Mutations in an antibody Fv modelled against a YlxR domain-containing protein

A binder to this site had to satisfy acidic and polar side chains that lay among exposed hydrophobic ones, largely along a helix. The target was a YlxR domain-containing protein from Chloroflexota, possibly a single domain of it. All structures and binding outcomes described here were computed, and none came from an experiment.

Target sequence: MAKNKHIPLRTCVSCGKKTAKRELLRIVATPSVGIVVDSSGRVNGRGAYVCRDGDCGSDGLHRGRVEHVLRVKLEDDNWNELTDSIIQFVETSR

Starting Fv: VH: QVQLQESGPGLVKPSQTLSLTCSFSGFSLSTRGMFVGWIRQPSGKGLEWLAHINWRDHKYYNPSLKSRLTISKDTSKNQVSLKITSVTAADTAVYFCARWKYSKGNRGSWGQGTLVTVSS VL: DIQMTQSTSSLSASVGDRVTITCRASQSFTYNVNWYQQKPGKAVKLLIYWTSKLQSGVPSRFSGSGSGTDYTLTISSLQQEDFATYFCQQTVKLPYTFGQGTKLEIK

Predicted starting complex, target first:
Amino acid sequence: MAKNKHIPLRTCVSCGKKTAKRELLRIVATPSVGIVVDSSGRVNGRGAYVCRDGDCGSDGLHRGRVEHVLRVKLEDDNWNELTDSIIQFVETSR
Amino acid sequence: QVQLQESGPGLVKPSQTLSLTCSFSGFSLSTRGMFVGWIRQPSGKGLEWLAHINWRDHKYYNPSLKSRLTISKDTSKNQVSLKITSVTAADTAVYFCARWKYSKGNRGSWGQGTLVTVSS
Amino acid sequence: DIQMTQSTSSLSASVGDRVTITCRASQSFTYNVNWYQQKPGKAVKLLIYWTSKLQSGVPSRFSGSGSGTDYTLTISSLQQEDFATYFCQQTVKLPYTFGQGTKLEIK
């Protein structure tokens, strides 16, 4: 459904789809706890957005793209934790 | 129905390795989004998360204990194991095995716990 | 590490009372808090997940709320079987830490 000009739009970091911000899952680089999934939209930090369905949050999510958008470097353990968190958040929300 | 049962040695001498096994039924650790892990509770104290292992074989440890902990799974036997090396009296606790399906706080099932005493 | 603090270690109340148990996080976060009930000789039960969602089979007198750093578990009308110790847990960032527990004693 198209949104009017007062609805903020964001781009999925995986597939490039532009849609309403509230329809995407936000991932935030925080200074204190690292990269987290932000369900509230209120966590301070640089955000990236991913579709809540399909593979965009899992197999279609690419580390280099996430690192670029969030301006961070992720070691393997950080990447595994992030992708596990996204998958479990999506499974929990269903 | 989901069931988890812990088994352990009961009594362990200081400096030895504590080995625990969680046997479970009613779910598979190969299920997407599934975690199984260990929590302990010293007598009259709070709960301390120790480790989790998930359906992708990713292993997560409490940083304060990481050098002494090893978690592993055997999906075909529906078992998860924890080893704690170089135990001291501070490791005396009831050890619980628990399953989380939606790891951000959803759908948890716990075993009854097994007491492990570290005593010289 | 995110610390979870339950500043009240023991709380006394009467059957029929509204009871509120609090849990404070050392850092503000977006993810959810779980609440657990522990009774002697019984398996630990999950009561509340995702801060406010009621686990299947848990009586509707239990509810959870909160945001940022402050989270609560509420029992709207205390029953005899609610005598137990209650723990909060954050599941935002590893290690998934627990509060120290609040023992609810029924007068």

Residues were numbered sequentially along each chain. Each mutant was built from and compared with the template, the best design up to that point.

1. Heavy-chain R to Y at position 56 and Y to F at position 102 came out far behind in the prediction. In the template, the arginine hydrogen-bonded to target T83 and formed a salt bridge with D84, while the tyrosine lay against E91 and T92. Lost charge pairing may have mattered, but the mutant could not be placed reliably.

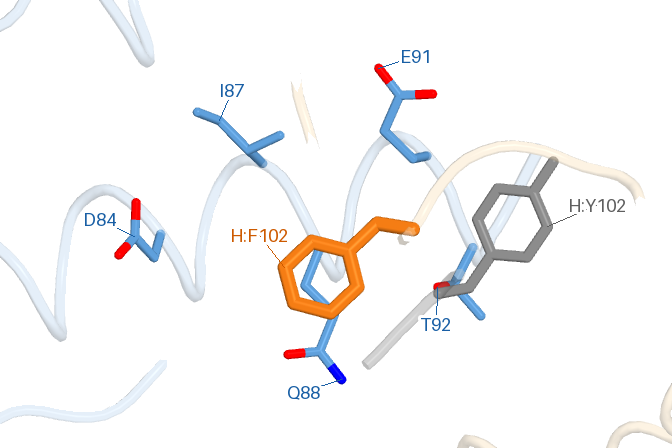
Heavy-chain Y to F at position 102, with the old side chain gray, the new orange, and target residues including E91 and T92 blue. In every panel, a dashed line is a polar contact in that particular model; the text goes by what most predictions agree on, which may be fewer bonds.

2. Heavy-chain Y to L at position 102 with N to Y at position 106 was far inferior by the score. The tyrosine had touched target E91 and T92, whereas the asparagine had no stable partner. No dependable complex emerged to explain the result.

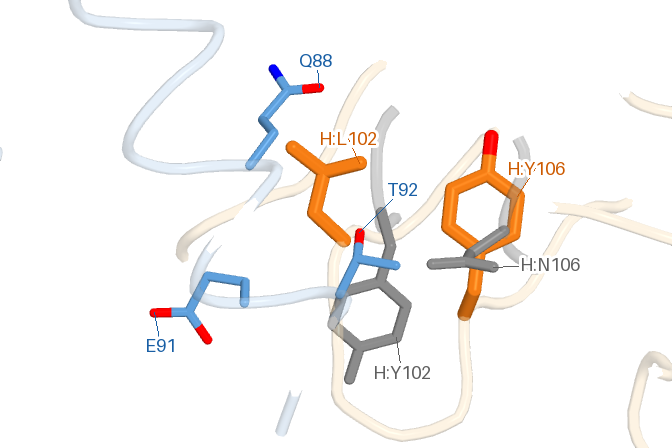
Heavy-chain Y to L at position 102 and N to Y at 106, overlaid on the template pose near target Q88, E91 and T92.

3. Light-chain N to P at position 32 and L to P at position 94 were expected to enhance affinity, and this mutant became the template. Position 32, previously unengaged, now met target F89, a plausible partner for proline's nonpolar ring, while position 94 stayed against E81. Hydrogen bonds also appeared from heavy-chain H58 to target N80 and from the light-chain T91 backbone to target Q88.

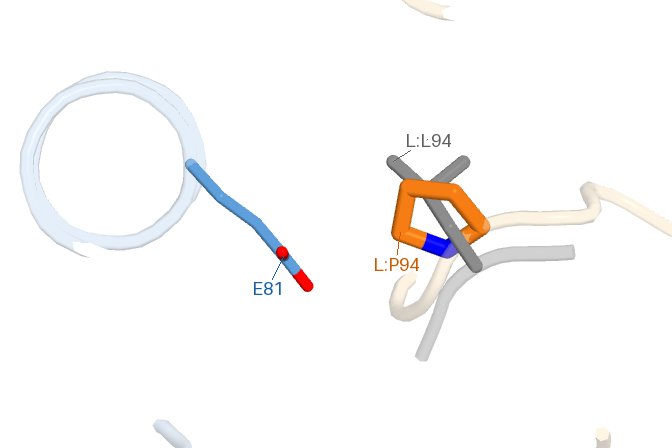
Light-chain L to P at position 94 beside target E81.

4. With heavy-chain Y to R at position 60 and Y to H at position 102, predicted affinity fell sharply. The first tyrosine had hydrogen-bonded to target D84 and the backbone of N80 and E81; the second had rested on Q88 and E91. The mutant's placement was too uncertain to interpret.

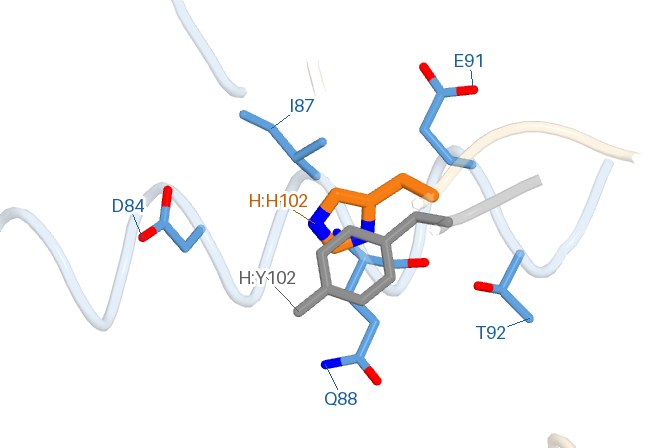
Heavy-chain Y to H at position 102, overlaid on the template pose near target Q88 and E91.

5. Heavy-chain H to Y at position 58 and light-chain T to D at position 91 proved far inferior by the score. The histidine had hydrogen-bonded to target N80 and D84, and the threonine to Q88. Added bulk or negative charge may have disrupted these bonds, although no trustworthy arrangement was obtained.

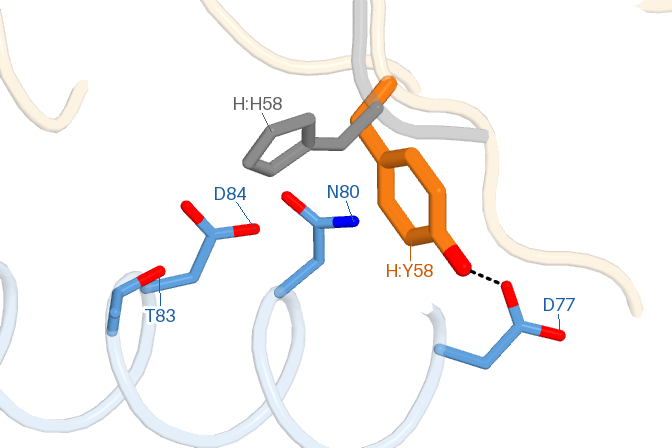
Heavy-chain H to Y at position 58 near target N80 and D84.

6. Heavy-chain Y to F at position 102 with light-chain V to F at position 92 came out ahead in the prediction and became the template. The ring at 102 shifted from target Q88 and E91 to I87 and Q88. Position 92, formerly without a steady partner, reached target V33 and V36. Either hydrophobic match could have helped, and the result suggested that position 56 had been the liability in mutant 1.

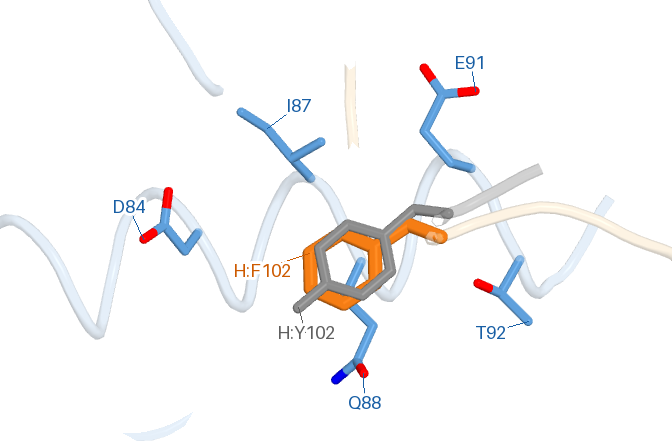
Heavy-chain Y to F at position 102 near target I87, Q88 and E91.

7. Heavy-chain R to L at position 56 and H to R at position 58 were expected to reduce affinity greatly. Leucine lost the salt bridge to target D84. The new arginine formed its own and bonded to N80 and T83, but lacked histidine's packing against D84. Relocating the charge apparently did not compensate.

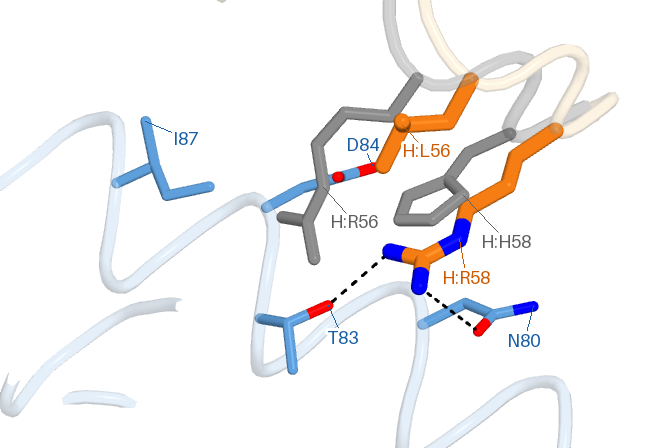
Heavy-chain R to L at position 56 and H to R at 58 near target N80, T83 and D84.

8. Light-chain W to S at position 50 with F to V at position 92 was inferior by the score. Serine gave up tryptophan's contacts with target Q88, F89 and T92, and valine left V33 and V36, only grazing S85. The smaller side chains probably covered too little surface.

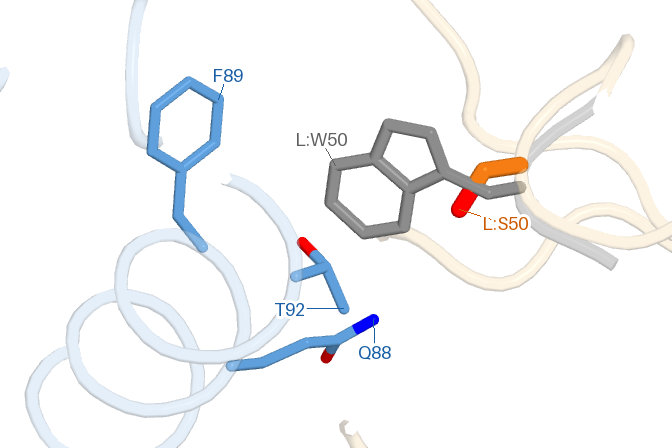
Light-chain W to S at position 50 near target Q88, F89 and T92.

9. The prediction put heavy-chain H to R at position 58 with K to P at position 104 far behind. Arginine bonded to target N80 and T83 but lost histidine's hold on D84. Position 104 merely brushed target R94 before and E91 afterward, although proline might also have constrained its loop.

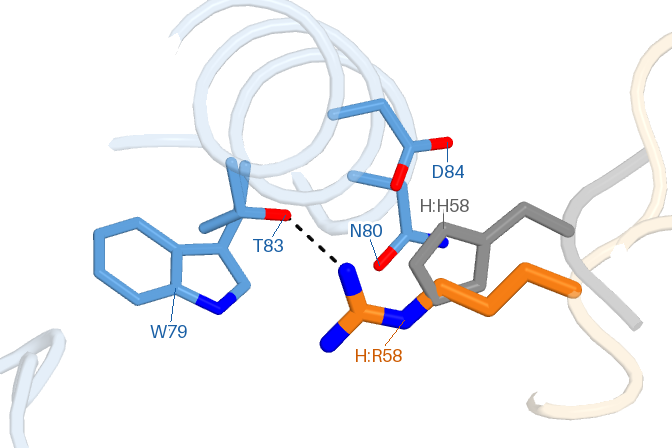
Heavy-chain H to R at position 58 near target N80, T83 and D84.

10. Light-chain T to I at position 30 and Y to D at position 31 were expected to reduce affinity. Isoleucine lost threonine's glancing contacts. Tyrosine had covered target V36, V37, S85 and F89 and bonded to the V37 backbone; aspartate bonded only to S39, and probably suited this largely nonpolar patch poorly.

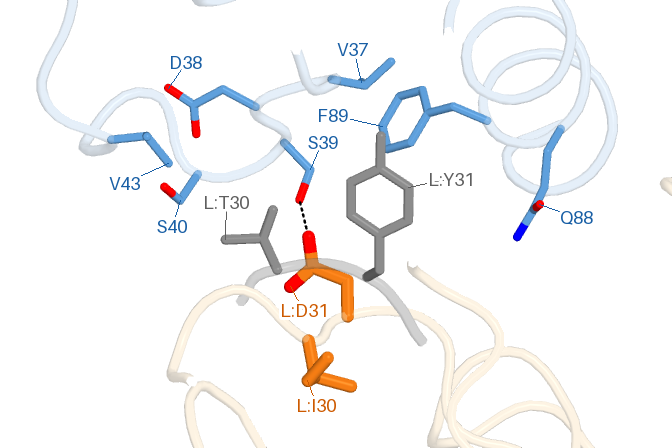
Light-chain T to I at position 30 and Y to D at 31 near target V37, S39 and F89.

11. Heavy-chain S to A at position 103 with light-chain F to W at position 92 came out behind in the prediction. Alanine lost only faint contacts with target E91 and T92. Tryptophan met target F89 instead of V33 and V36, suggesting that the larger ring fitted differently.

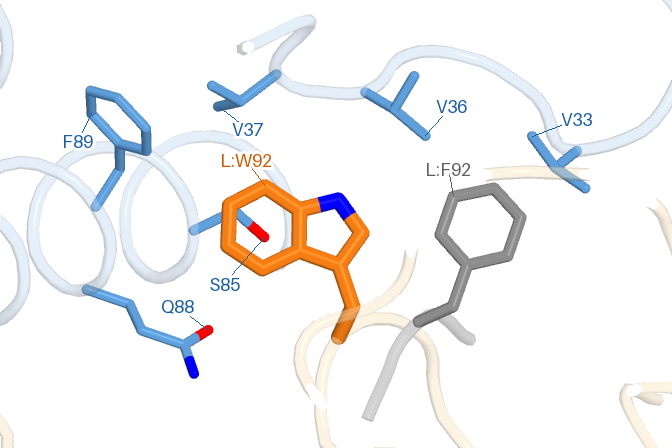
Light-chain F to W at position 92 near target V33, V36 and F89.

12. Heavy-chain N to Y at position 54 and H to Q at position 58 gave a mutant far inferior by the score. Both original residues had hydrogen-bonded to target D84. That network was plausibly disturbed, but the new contacts could not be established.

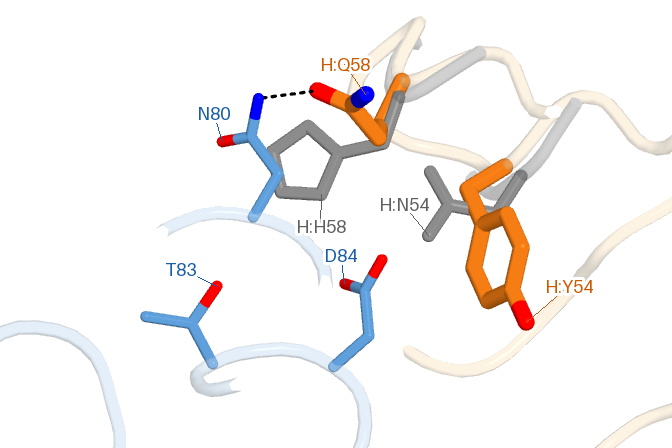
Heavy-chain N to Y at position 54 and H to Q at 58 near target N80 and D84.

13. Heavy-chain F to V at position 102 left predicted affinity about level, and the template was retained. Valine kept the contact with target Q88 but lost I87, implying that the ring was dispensable here.

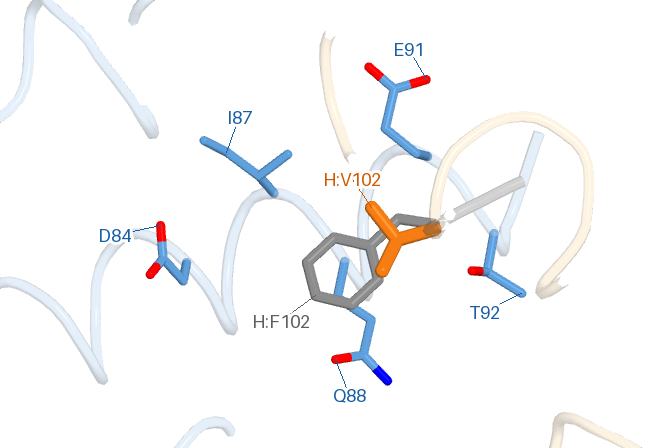
Heavy-chain F to V at position 102 near target I87 and Q88.

14. For light-chain W to N at position 50 with F to V at position 92, reduced affinity was expected. Neither replacement engaged the target steadily, whereas the rings had covered target Q88, F89, T92, V33 and V36. As in mutant 8, lost aromatic packing was the likely cause.

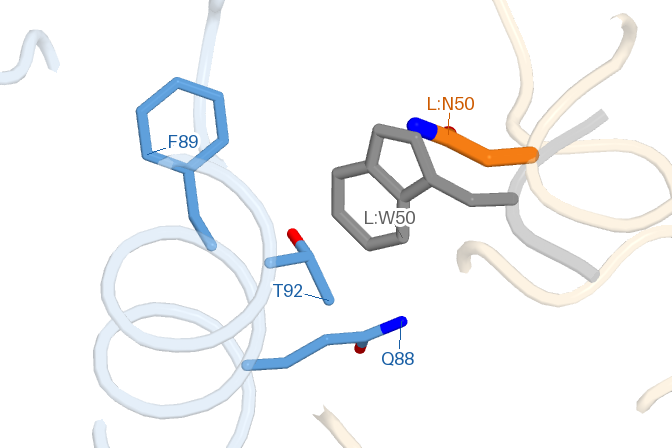
Light-chain W to N at position 50 near target Q88, F89 and T92.

15. Heavy-chain R to P at position 107 and light-chain F to N at position 92 came out far behind in the prediction. Proline removed a hydrogen bond to target T92. Asparagine, presumably too small and polar for target V33 and V36, only skimmed V37, S85 and F89.

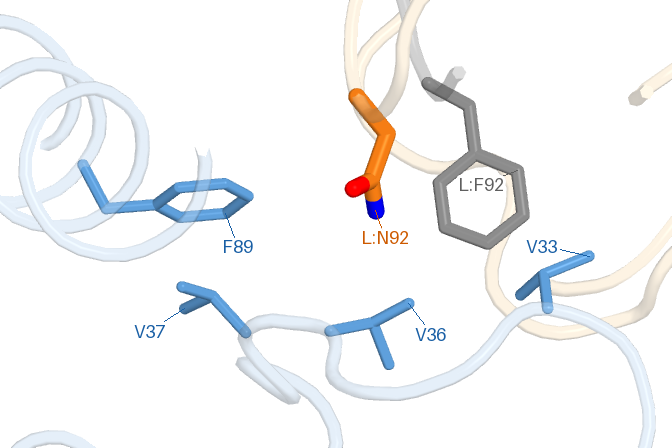
Light-chain F to N at position 92 near target V33, V36 and F89.

16. Heavy-chain R to V at position 56 with light-chain W to Y at position 50 was far inferior by the score. Tyrosine kept target Q88 and T92 but missed F89. Valine forfeited the salt bridge to target D84, again pointing to a need for the arginine.

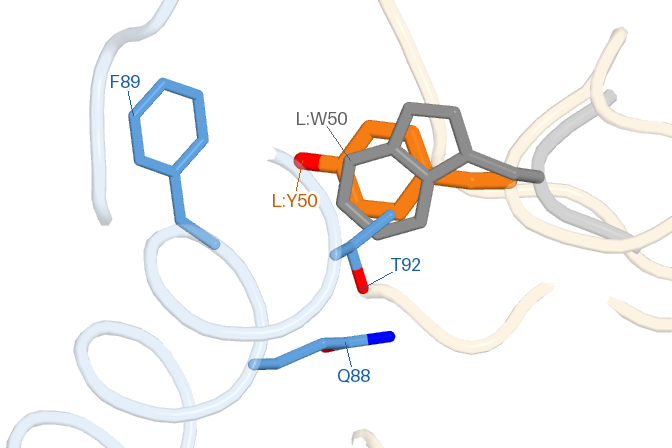
Light-chain W to Y at position 50 near target Q88, F89 and T92.

17. Heavy-chain R to Y at position 32 was superior by the score and entered the template. A salt bridge with target E91 gave way to packing against I87 and E91, perhaps worth more than an ion pair competing with water. Light-chain P32, K53 and T91 gained contacts with target F89, T92 and Q88, respectively, while light-chain Y31 released target V36 and V37.

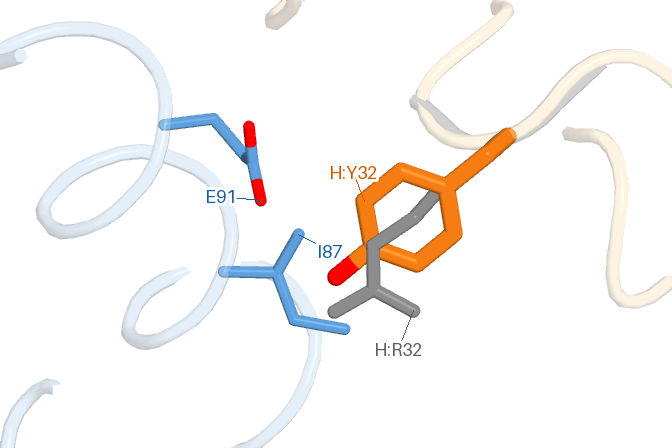
Heavy-chain R to Y at position 32 near target I87 and E91.

18. Heavy-chain Y to R at position 60 and light-chain F to I at position 92 were expected to reduce affinity substantially. Arginine gained a salt bridge with target E81 but lost tyrosine's hydrogen bonds to D84 and the N80 backbone. Isoleucine made only marginal contacts, where phenylalanine had pressed against target V36 and F89. The new charge pair apparently could not offset these losses.

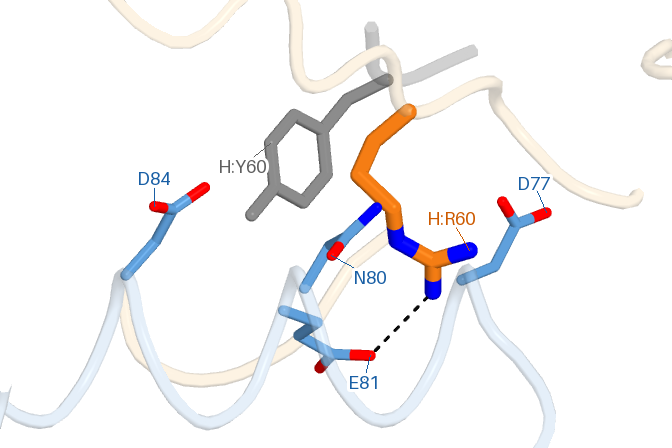
Heavy-chain Y to R at position 60 near target N80, E81 and D84.

The best design overall was mutant 17, which was far superior to the starting Fv by the score and had a confidently predicted interface. Its new residues were heavy-chain Y32 and F102 and light-chain P32, F92 and P94.

Final Fv: VH: QVQLQESGPGLVKPSQTLSLTCSFSGFSLSTYGMFVGWIRQPSGKGLEWLAHINWRDHKYYNPSLKSRLTISKDTSKNQVSLKITSVTAADTAVYFCARWKFSKGNRGSWGQGTLVTVSS VL: DIQMTQSTSSLSASVGDRVTITCRASQSFTYPVNWYQQKPGKAVKLLIYWTSKLQSGVPSRFSGSGSGTDYTLTISSLQQEDFATYFCQQTFKPPYTFGQGTKLEIK

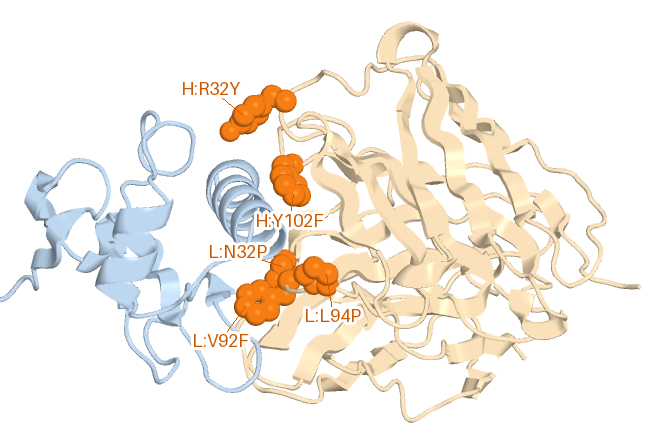
The final complex, with the target pale blue, the binder pale orange and the mutated side chains as orange spheres.

The predictions favored hydrogen-bonding side chains and a positive charge around target D84, supplied by heavy-chain N54, R56, H58 and Y60. Every mutant that altered this group fell far behind, although each carried a second mutation. Around this polar center they favored rings: heavy-chain Y32 against target I87 and E91, light-chain W50 across target Q88, F89 and T92, and light-chain F92 against target V36 and F89. The light-chain prolines at 32 and 94 helped as a pair, and heavy-chain position 102 accepted either phenylalanine or valine. On the evidence of paired mutations, the changes to avoid were rearranging the partners of target D84, even to add arginine, placing small polar residues at light-chain positions 31 or 50, and replacing light-chain F92 with a smaller or larger side chain.